# Redesigning a minibinder against a clostridial DUF5680 protein

The target is a DUF5680 domain-containing protein from Clostridia.

Target sequence: MLYEKGTSGCQNGRRWIPCFGRSGRPMPGMAGRKKNPAGRAPMISVMRKKIIFYMDTYLGGRLFTGEEAVWQKQEKAAVPIWSMNYSGRTLADSFDTGFLKEALGLVDEKKPFRGPALYRKGEYLYHCSSCGSLEWFQGQEEIYYGTVKIYECIFHGGAVA

Starting binder sequence: MSNGYNVTVRIFDEDGKPLTSEDYKTTIESPDRARFDVYYDEDTDELVIVDADGKEYRFPVRD

The two are predicted to dock like this:
């Protein structure tokens, strides 16, 4: 992710769109909770579709730290509603940004903030382990080439109000 | 020394579809600080980032 952004402006919205837009469906943590079974249905921002501002900010390249945040336009303001902080690193030159993008593009409606639990392609293996939900989560992802770990990233985040 | 925060901004309509044909990309070049403010400018319909030196980075909601 950050490595890709450090080399060029790769503009694949599919990687993060599934986290927020999921093929035209609302995000689980924002509007994807069509049924708000346990809580009150806030008649406010979650139930009202609004323009969304996505922002990714990071430092570094091979060793990186950053934040993805989602802001919602509410009347005359941009209001933050969700965020994920991450820190990670590439560990080998065999790291392939394209493989990471493929993994992140595989939608998991239950945990849409990173990639799937497992994804293989050739010698590459993506693995992601996380706890919680879009509203409150933490986890880690790793990539292996053969038996060698070549990338790792830890992350956490949730709703902002 | 020239490295600041690398920033990507993307804006979506109410249905989760992009409002712009491309992502906005910039580097926030505040050499002394990593803090910045974010707000929506209703008069110009822009998302605005202001760095610690007061420099503004403006992103139109629609292209």
């Amino acid at each position: 992710m950050l490595y890709e952004k450090g080399t060029s402006g790769c503009q694949n919205g599919r990687r993060w769109i599934p986290c927020f837009g999921r093929s035209g469906r609302p995000m689980p943590g924002m509007a994807g909770r069509k049924k708000n079974p346990a809580g009150r249905a806030p008649m406010i921002s979650v139930m009202r579709k609004k323009i969304i501002f996505y922002m990714d900010t990071y430092l570094g390249g091979r060793l990186f730290t950053g934040e993805e945040a989602v802001w919602q336009k509410q009347e005359k303001a941009a209001v933050p509603i969700w965020s994920m902080n991450y820190s990670g690193r590439t560990l080998a030159d065999s790291f392939d940004t394209g493989f990471l993008k493929e993994a992140l593009g595989l939608v998991d409606e239950k945990k849409p903030f990173r990639g799937p639990a497992l994804y293989r392609k050739g010698e590459y293996l993506y693995h992601c382990s996380s706890c919680g939900s879009l509203e409150w989560f933490q986890g880690q992802e790793e990539i292996y080439y053969g038996t060698v770990k070549i990338y790792e990233c830890i992350f956490h985040g949730g709703a902002v109000a | 020394m020239s490295n600041g925060y690398n920033v990507t901004v993307r804006i979506f309509d109410e249905d989760g579809k992009p409002l712009t044909s491309e992502d906005y990309k910039t580097t926030i070049e505040s050499p002394d600080r990593a803090r910045f403010d974010v707000y929506y400018d209703e008069d110009t319909d822009e998302l605005v980032i202001v760095d610690a030196d007061g420099k503004e980075y403006r992103f139109p909601v629609r292209d």

All structures and binding outcomes here are computed, and none comes from an assay.

## 1. Positions 17 and 47

What do K17->H in a binder loop and L47->F in its fourth strand do? Computed binding goes up, and this design becomes the running best. Neither residue at 17 touches the target steadily. L47 meets only target F53, whereas the larger F47 also reaches I51 and A78, so better hydrophobic filling is the likelier cause. Binder V9 also gains target F53, and binder R33 a hydrogen bond to target T57.

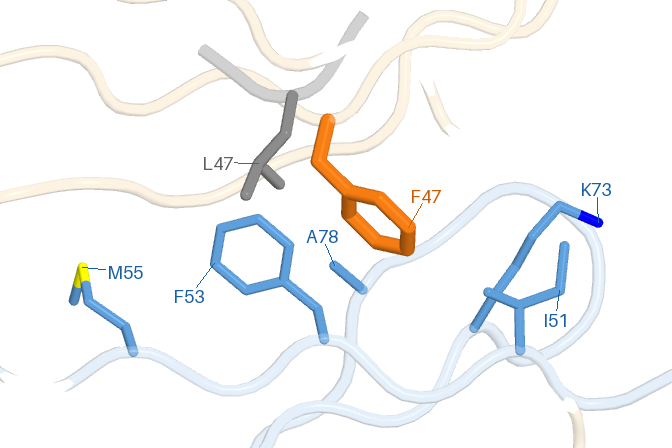
L47->F beside target I51, F53 and A78, with the old side chain gray, the new one orange and target residues blue. Dashes in these pictures mark polar contacts in a single prediction; the text follows the consensus of the predictions, so the two can differ.

## 2. Positions 12 and 33

How does the binder take F12->L in its first strand with R33->K in a loop? The pair is predicted to be neutral, so the running best stays. L12 keeps the backbone hydrogen bond to target I52 and trades I17 for W16. K33 replaces the hydrogen bond to target T57 with packing and a salt bridge to E67. These exchanges may balance.

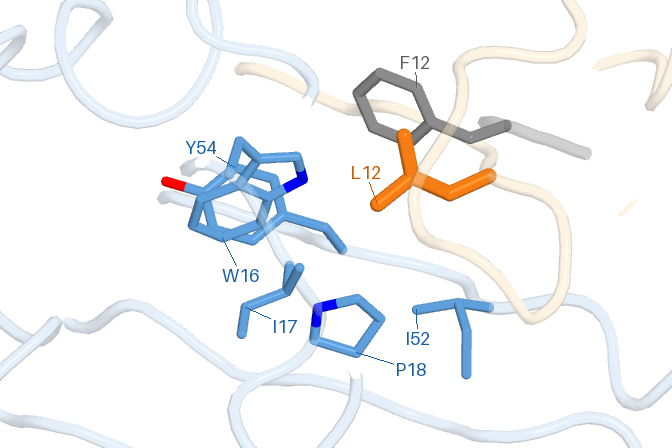
F12->L near target W16, I17 and I52.

## 3. Positions 6 and 47

What about N6->E in the first strand with F47->I? The design is predicted to bind more weakly. E6 retains backbone pairing with target Y58 but loses asparagine's additional hydrogen bond there. I47 holds target F53 while giving up I51 and A78, and the pose shifts. Either loss could matter.

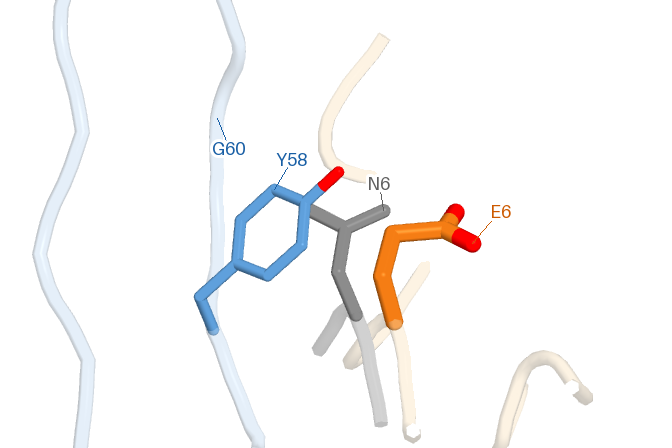
N6->E near target Y58 and G60.

## 4. Positions 9 and 10

Do V9->I and R10->Q, neighbors in the first strand, change anything? Computed binding is about the same, and neither is kept. I9 covers target F53 and M55 as valine does. Q10 preserves packing and backbone pairing with target Y54 and adds R14, suggesting that arginine's charge is dispensable.

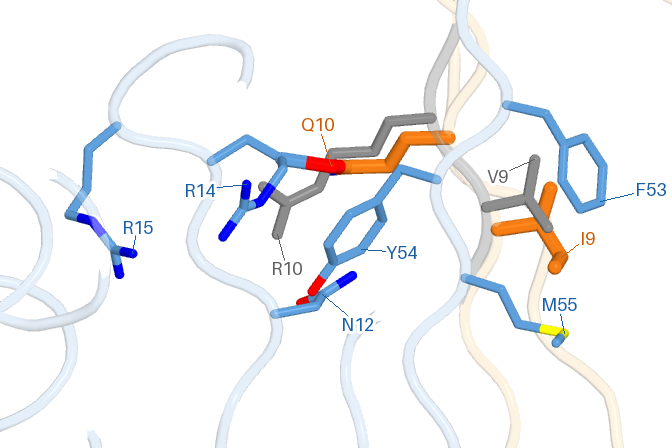
V9->I and R10->Q near target R14, F53, Y54 and M55.

## 5. Positions 10 and 42

What happens with R10->N and the loop substitution E42->R? This is expected to be a much weaker binder. N10 still pairs with target Y54 and adds a hydrogen bond to R14. Position 42, however, exchanges a salt bridge with target K76 for a close approach of positive charges. Repulsion is a plausible cause, though it is not tested alone.

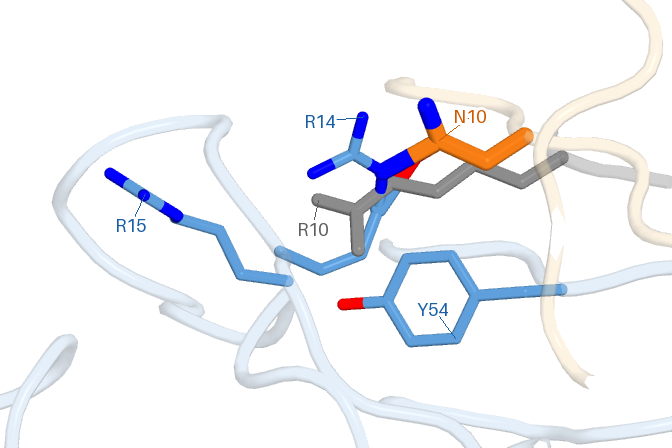
R10->N near target R14 and Y54.

## 6. Positions 7 and 47

How do V7->L in the first strand and F47->L fare? The design is less likely to bind, by the model. L7 keeps target T57 but loses M55, while L47 keeps target F53 and trades I51 and A78 for M55. Binder V9 also leaves target F53 and M55, so the hydrophobic surfaces seem to fit less well.

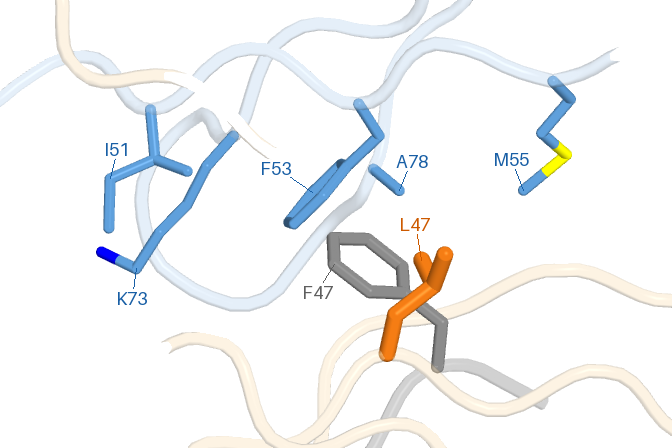
F47->L near target I51, F53, M55 and A78.

## 7. Positions 6 and 10

What if the first strand takes N6->L and R10->F? Computed binding goes down sharply. Backbone pairing survives, but leucine cannot make asparagine's extra hydrogen bond to target Y58. F10 adds target G13 and R14 to its contact with Y54, while binder R33 loses its bond to target T57. New packing may not repay the lost polar contacts, although the size of the drop is hard to explain.

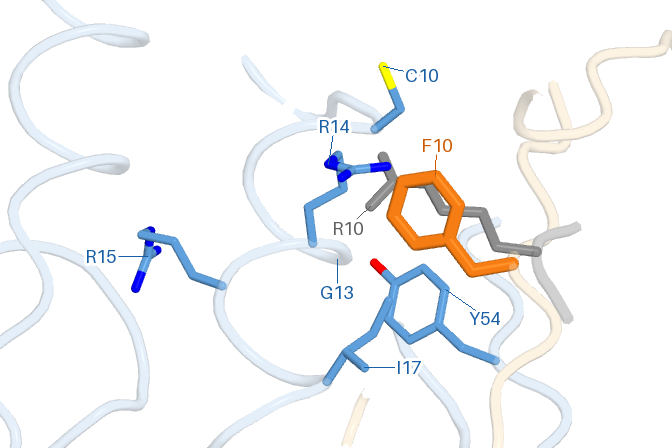
R10->F near target G13, R14 and Y54.

## 8. Positions 14 and 47

What comes of the loop substitution E14->D together with F47->L? The combination is predicted to be strongly deleterious. D14 still rests against target K50 and gains a backbone hydrogen bond to it. L47 loses target I51 and A78, and binder V9, F12 and R33 shed contacts too. Those losses may outweigh the new bond.

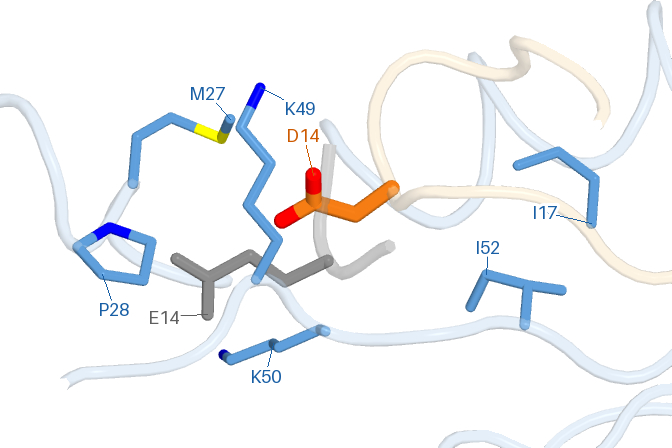
E14->D near target K49, K50 and I52.

## 9. Positions 11 and 33

What is the effect of I11->P in the first strand with R33->A? The design is expected to be a weaker binder. P11 still touches target F53, but proline lacks a backbone NH and generally suits strands poorly; nearby, binder R10 stops packing against target Y54. A33 has no lasting contact in place of arginine's bond to target T57.

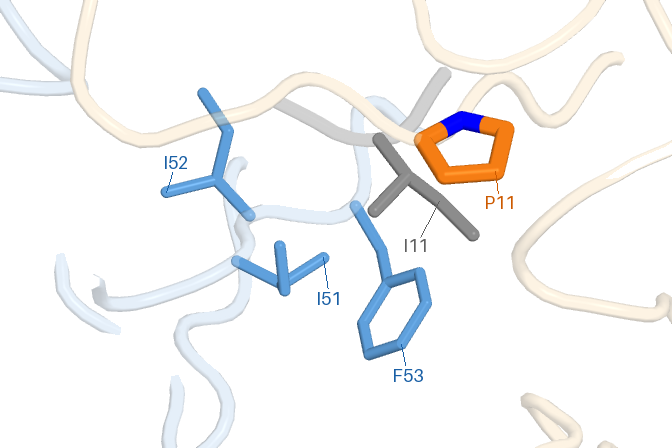
I11->P near target I51, I52 and F53.

## 10. Positions 19 and 47

Where do L19->F in a loop and F47->I lead? Computed binding goes down, and the pose moves. L19 lies against target I51, but the bulkier F19 finds no steady partner. I47 also loses target I51, along with A78. Binder Y40 picks up target I51, apparently without compensating.

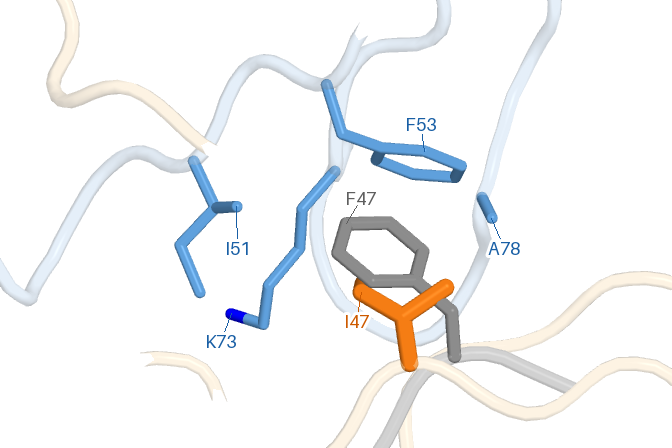
F47->I near target I51, F53 and A78.

## 11. Positions 5 and 40

What if two tyrosines change, Y5->I in the first strand and Y40->Q in the third? The design is predicted to bind far more weakly. I5 keeps target L59 and adds T57, and Q40 adds a hydrogen bond to target K73. Yet the binder shifts, and its E42 loses the salt bridge to target K76. The rings may help seat the binder, though the local contacts do not explain the drop.

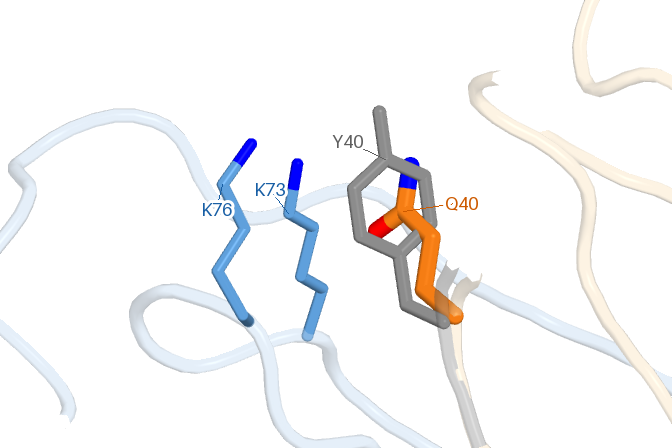
Y40->Q near target K73 and K76, with the old binder laid onto the new pose.

## 12. Positions 5 and 9

How do Y5->W and V9->W affect the first strand? The design is much less likely to bind, by the model. W5 keeps target L59 and adds T57, but W9 holds only M55, losing F53. The pose shifts, and binder V38 leaves target W71. Since isoleucine appears tolerated at 9, tryptophan may simply be too large.

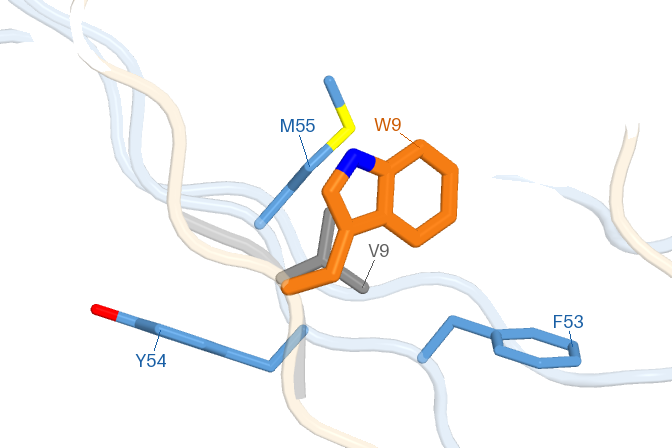
V9->W near target F53, Y54 and M55.

## 13. Positions 12 and 33

What do F12->Y and R33->F bring? They are predicted to be deleterious together. Y12 keeps target I17 and I52 and adds Y54, in a shifted pose. F33 cannot hydrogen-bond to target T57 and settles against L59 instead. With the earlier lysine and alanine results, this suggests that 33 suits a long, positively charged side chain.

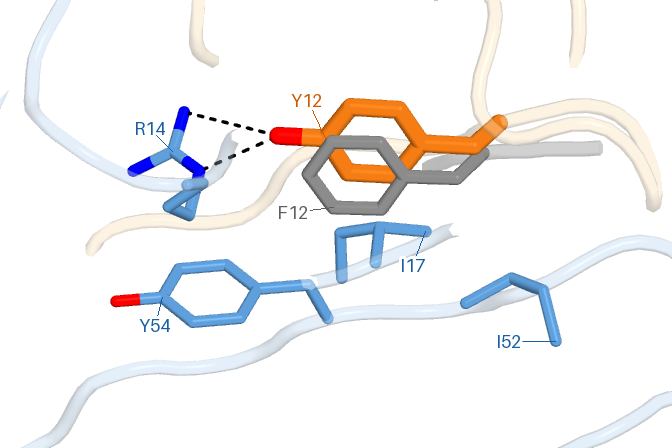
F12->Y near target I17, I52 and Y54.

## 14. Positions 14 and 34

What happens when E14->D is paired with another loop substitution, A34->S? The design is predicted to bind more tightly and becomes the running best. Neither residue at 34 contacts the target steadily. The shorter D14 adds hydrogen bonds to the backbone of target K50 and packs against K49. As the pose adjusts, binder D15 forms a salt bridge with target K49, and binder Y40 reaches target F53 and A78, though binder F47 loses target I51.

Better loop anchoring may explain the gain. Design 8 also has D14, but lacks F47 and S34, so aspartate cannot take sole credit.

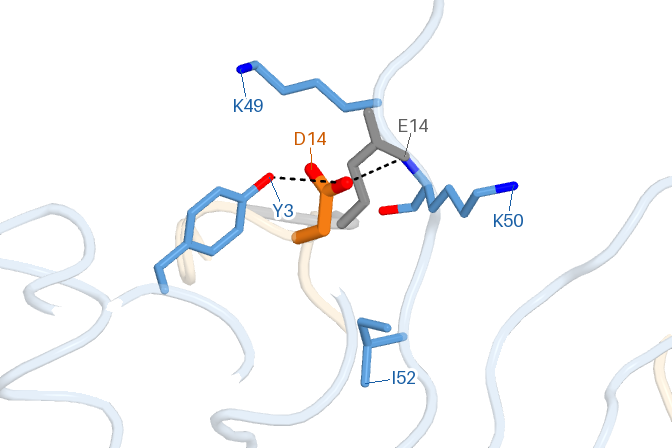
E14->D near target K49 and K50, with the old binder laid onto the new pose.

## 15. Positions 38 and 40

How does the third strand respond to V38->I and Y40->F? Computed binding goes down. I38 adds target F53 and M55 to W71, but F40, lacking the hydroxyl, keeps only target K73 and loses F53 and A78. The pose shifts, and binder F47 leaves target W71, so the added bulk may rearrange the packing without improving it.

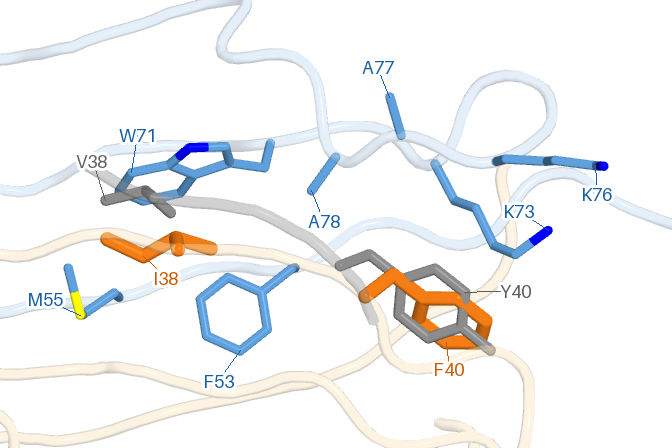
V38->I and Y40->F near target F53, M55, W71, K73 and A78.

## 16. Positions 15 and 49

What about D15->N in a loop with I49->M in the fourth strand? This is expected to be a far weaker binder. M49 meets target M55 just as isoleucine does. Uncharged N15 loses the salt bridge to target K49, and in the shifted pose binder D14 loses its hydrogen bonds to target K50. The loop's release is the likelier cause.

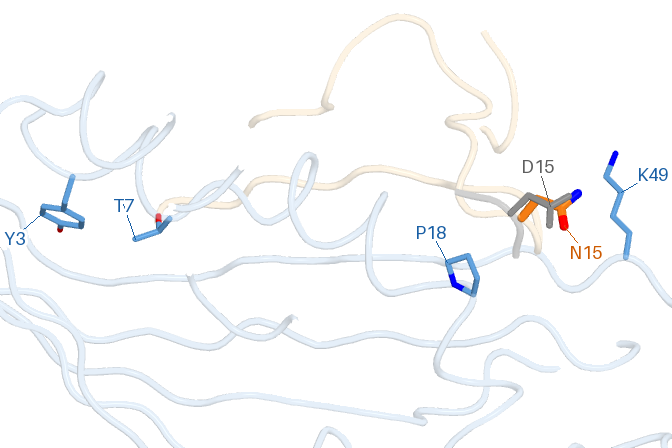
D15->N near target K49.

## 17. Positions 5 and 38

What results from Y5->M and V38->D? The design is far less likely to bind, by the model, and its placement is too uncertain to read contacts. In the running best, Y5 covers target T57, Y58 and L59, and V38 meets target W71. Losing the ring, or putting a charge against that hydrophobic surface, could be responsible.

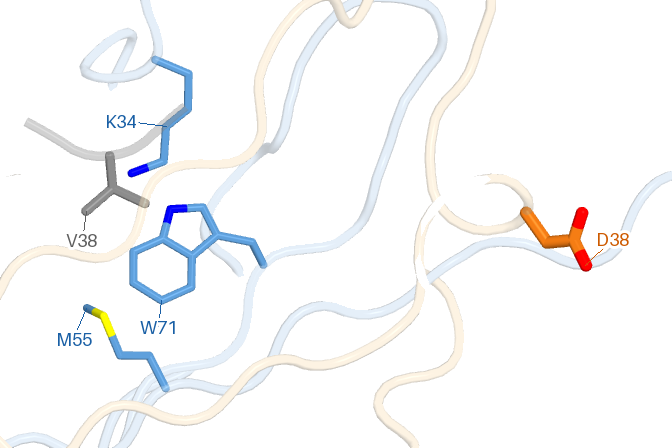
V38->D near target M55 and W71, with the variant laid onto the earlier design's pose.

## What the target wants

Design 14 is the overall best, carrying E14->D, K17->H, A34->S and L47->F. It is predicted to bind much more tightly than the start, with a confidently modelled interface.

Final binder sequence: MSNGYNVTVRIFDDDGHPLTSEDYKTTIESPDRSRFDVYYDEDTDEFVIVDADGKEYRFPVRD

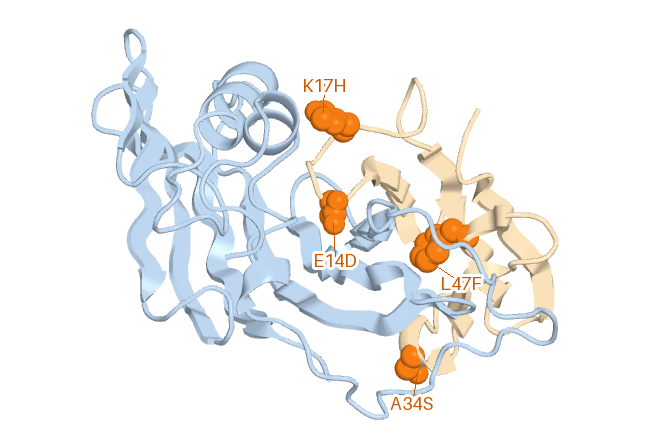
The final complex, with the target pale blue, the binder pale orange and side chains that differ from the start as orange spheres.

Because substitutions come in pairs, preferences at single positions are inferences. The predictions favor a binder strand whose positions 6, 8, 10 and 12 pair with the backbone of target Y58, D56, Y54 and I52. Against the target's hydrophobic I51, F53, M55 and W71, they favor phenylalanine at binder position 47, compact branched residues at 7, 9, 11, 38 and 49, and leucine at 19. Tyrosines at 5 and 40 seem worth keeping.

Around this core, they favor asparagine at 6, aspartates at 14 and 15 facing target K49 and K50, arginine or lysine at 33 near target T57 and E67, and glutamate at 42 beside target K76. They argue against shrinking 47, tryptophan at 9, proline at 11, neutralizing 15, an acid at 38 and a positive charge at 42.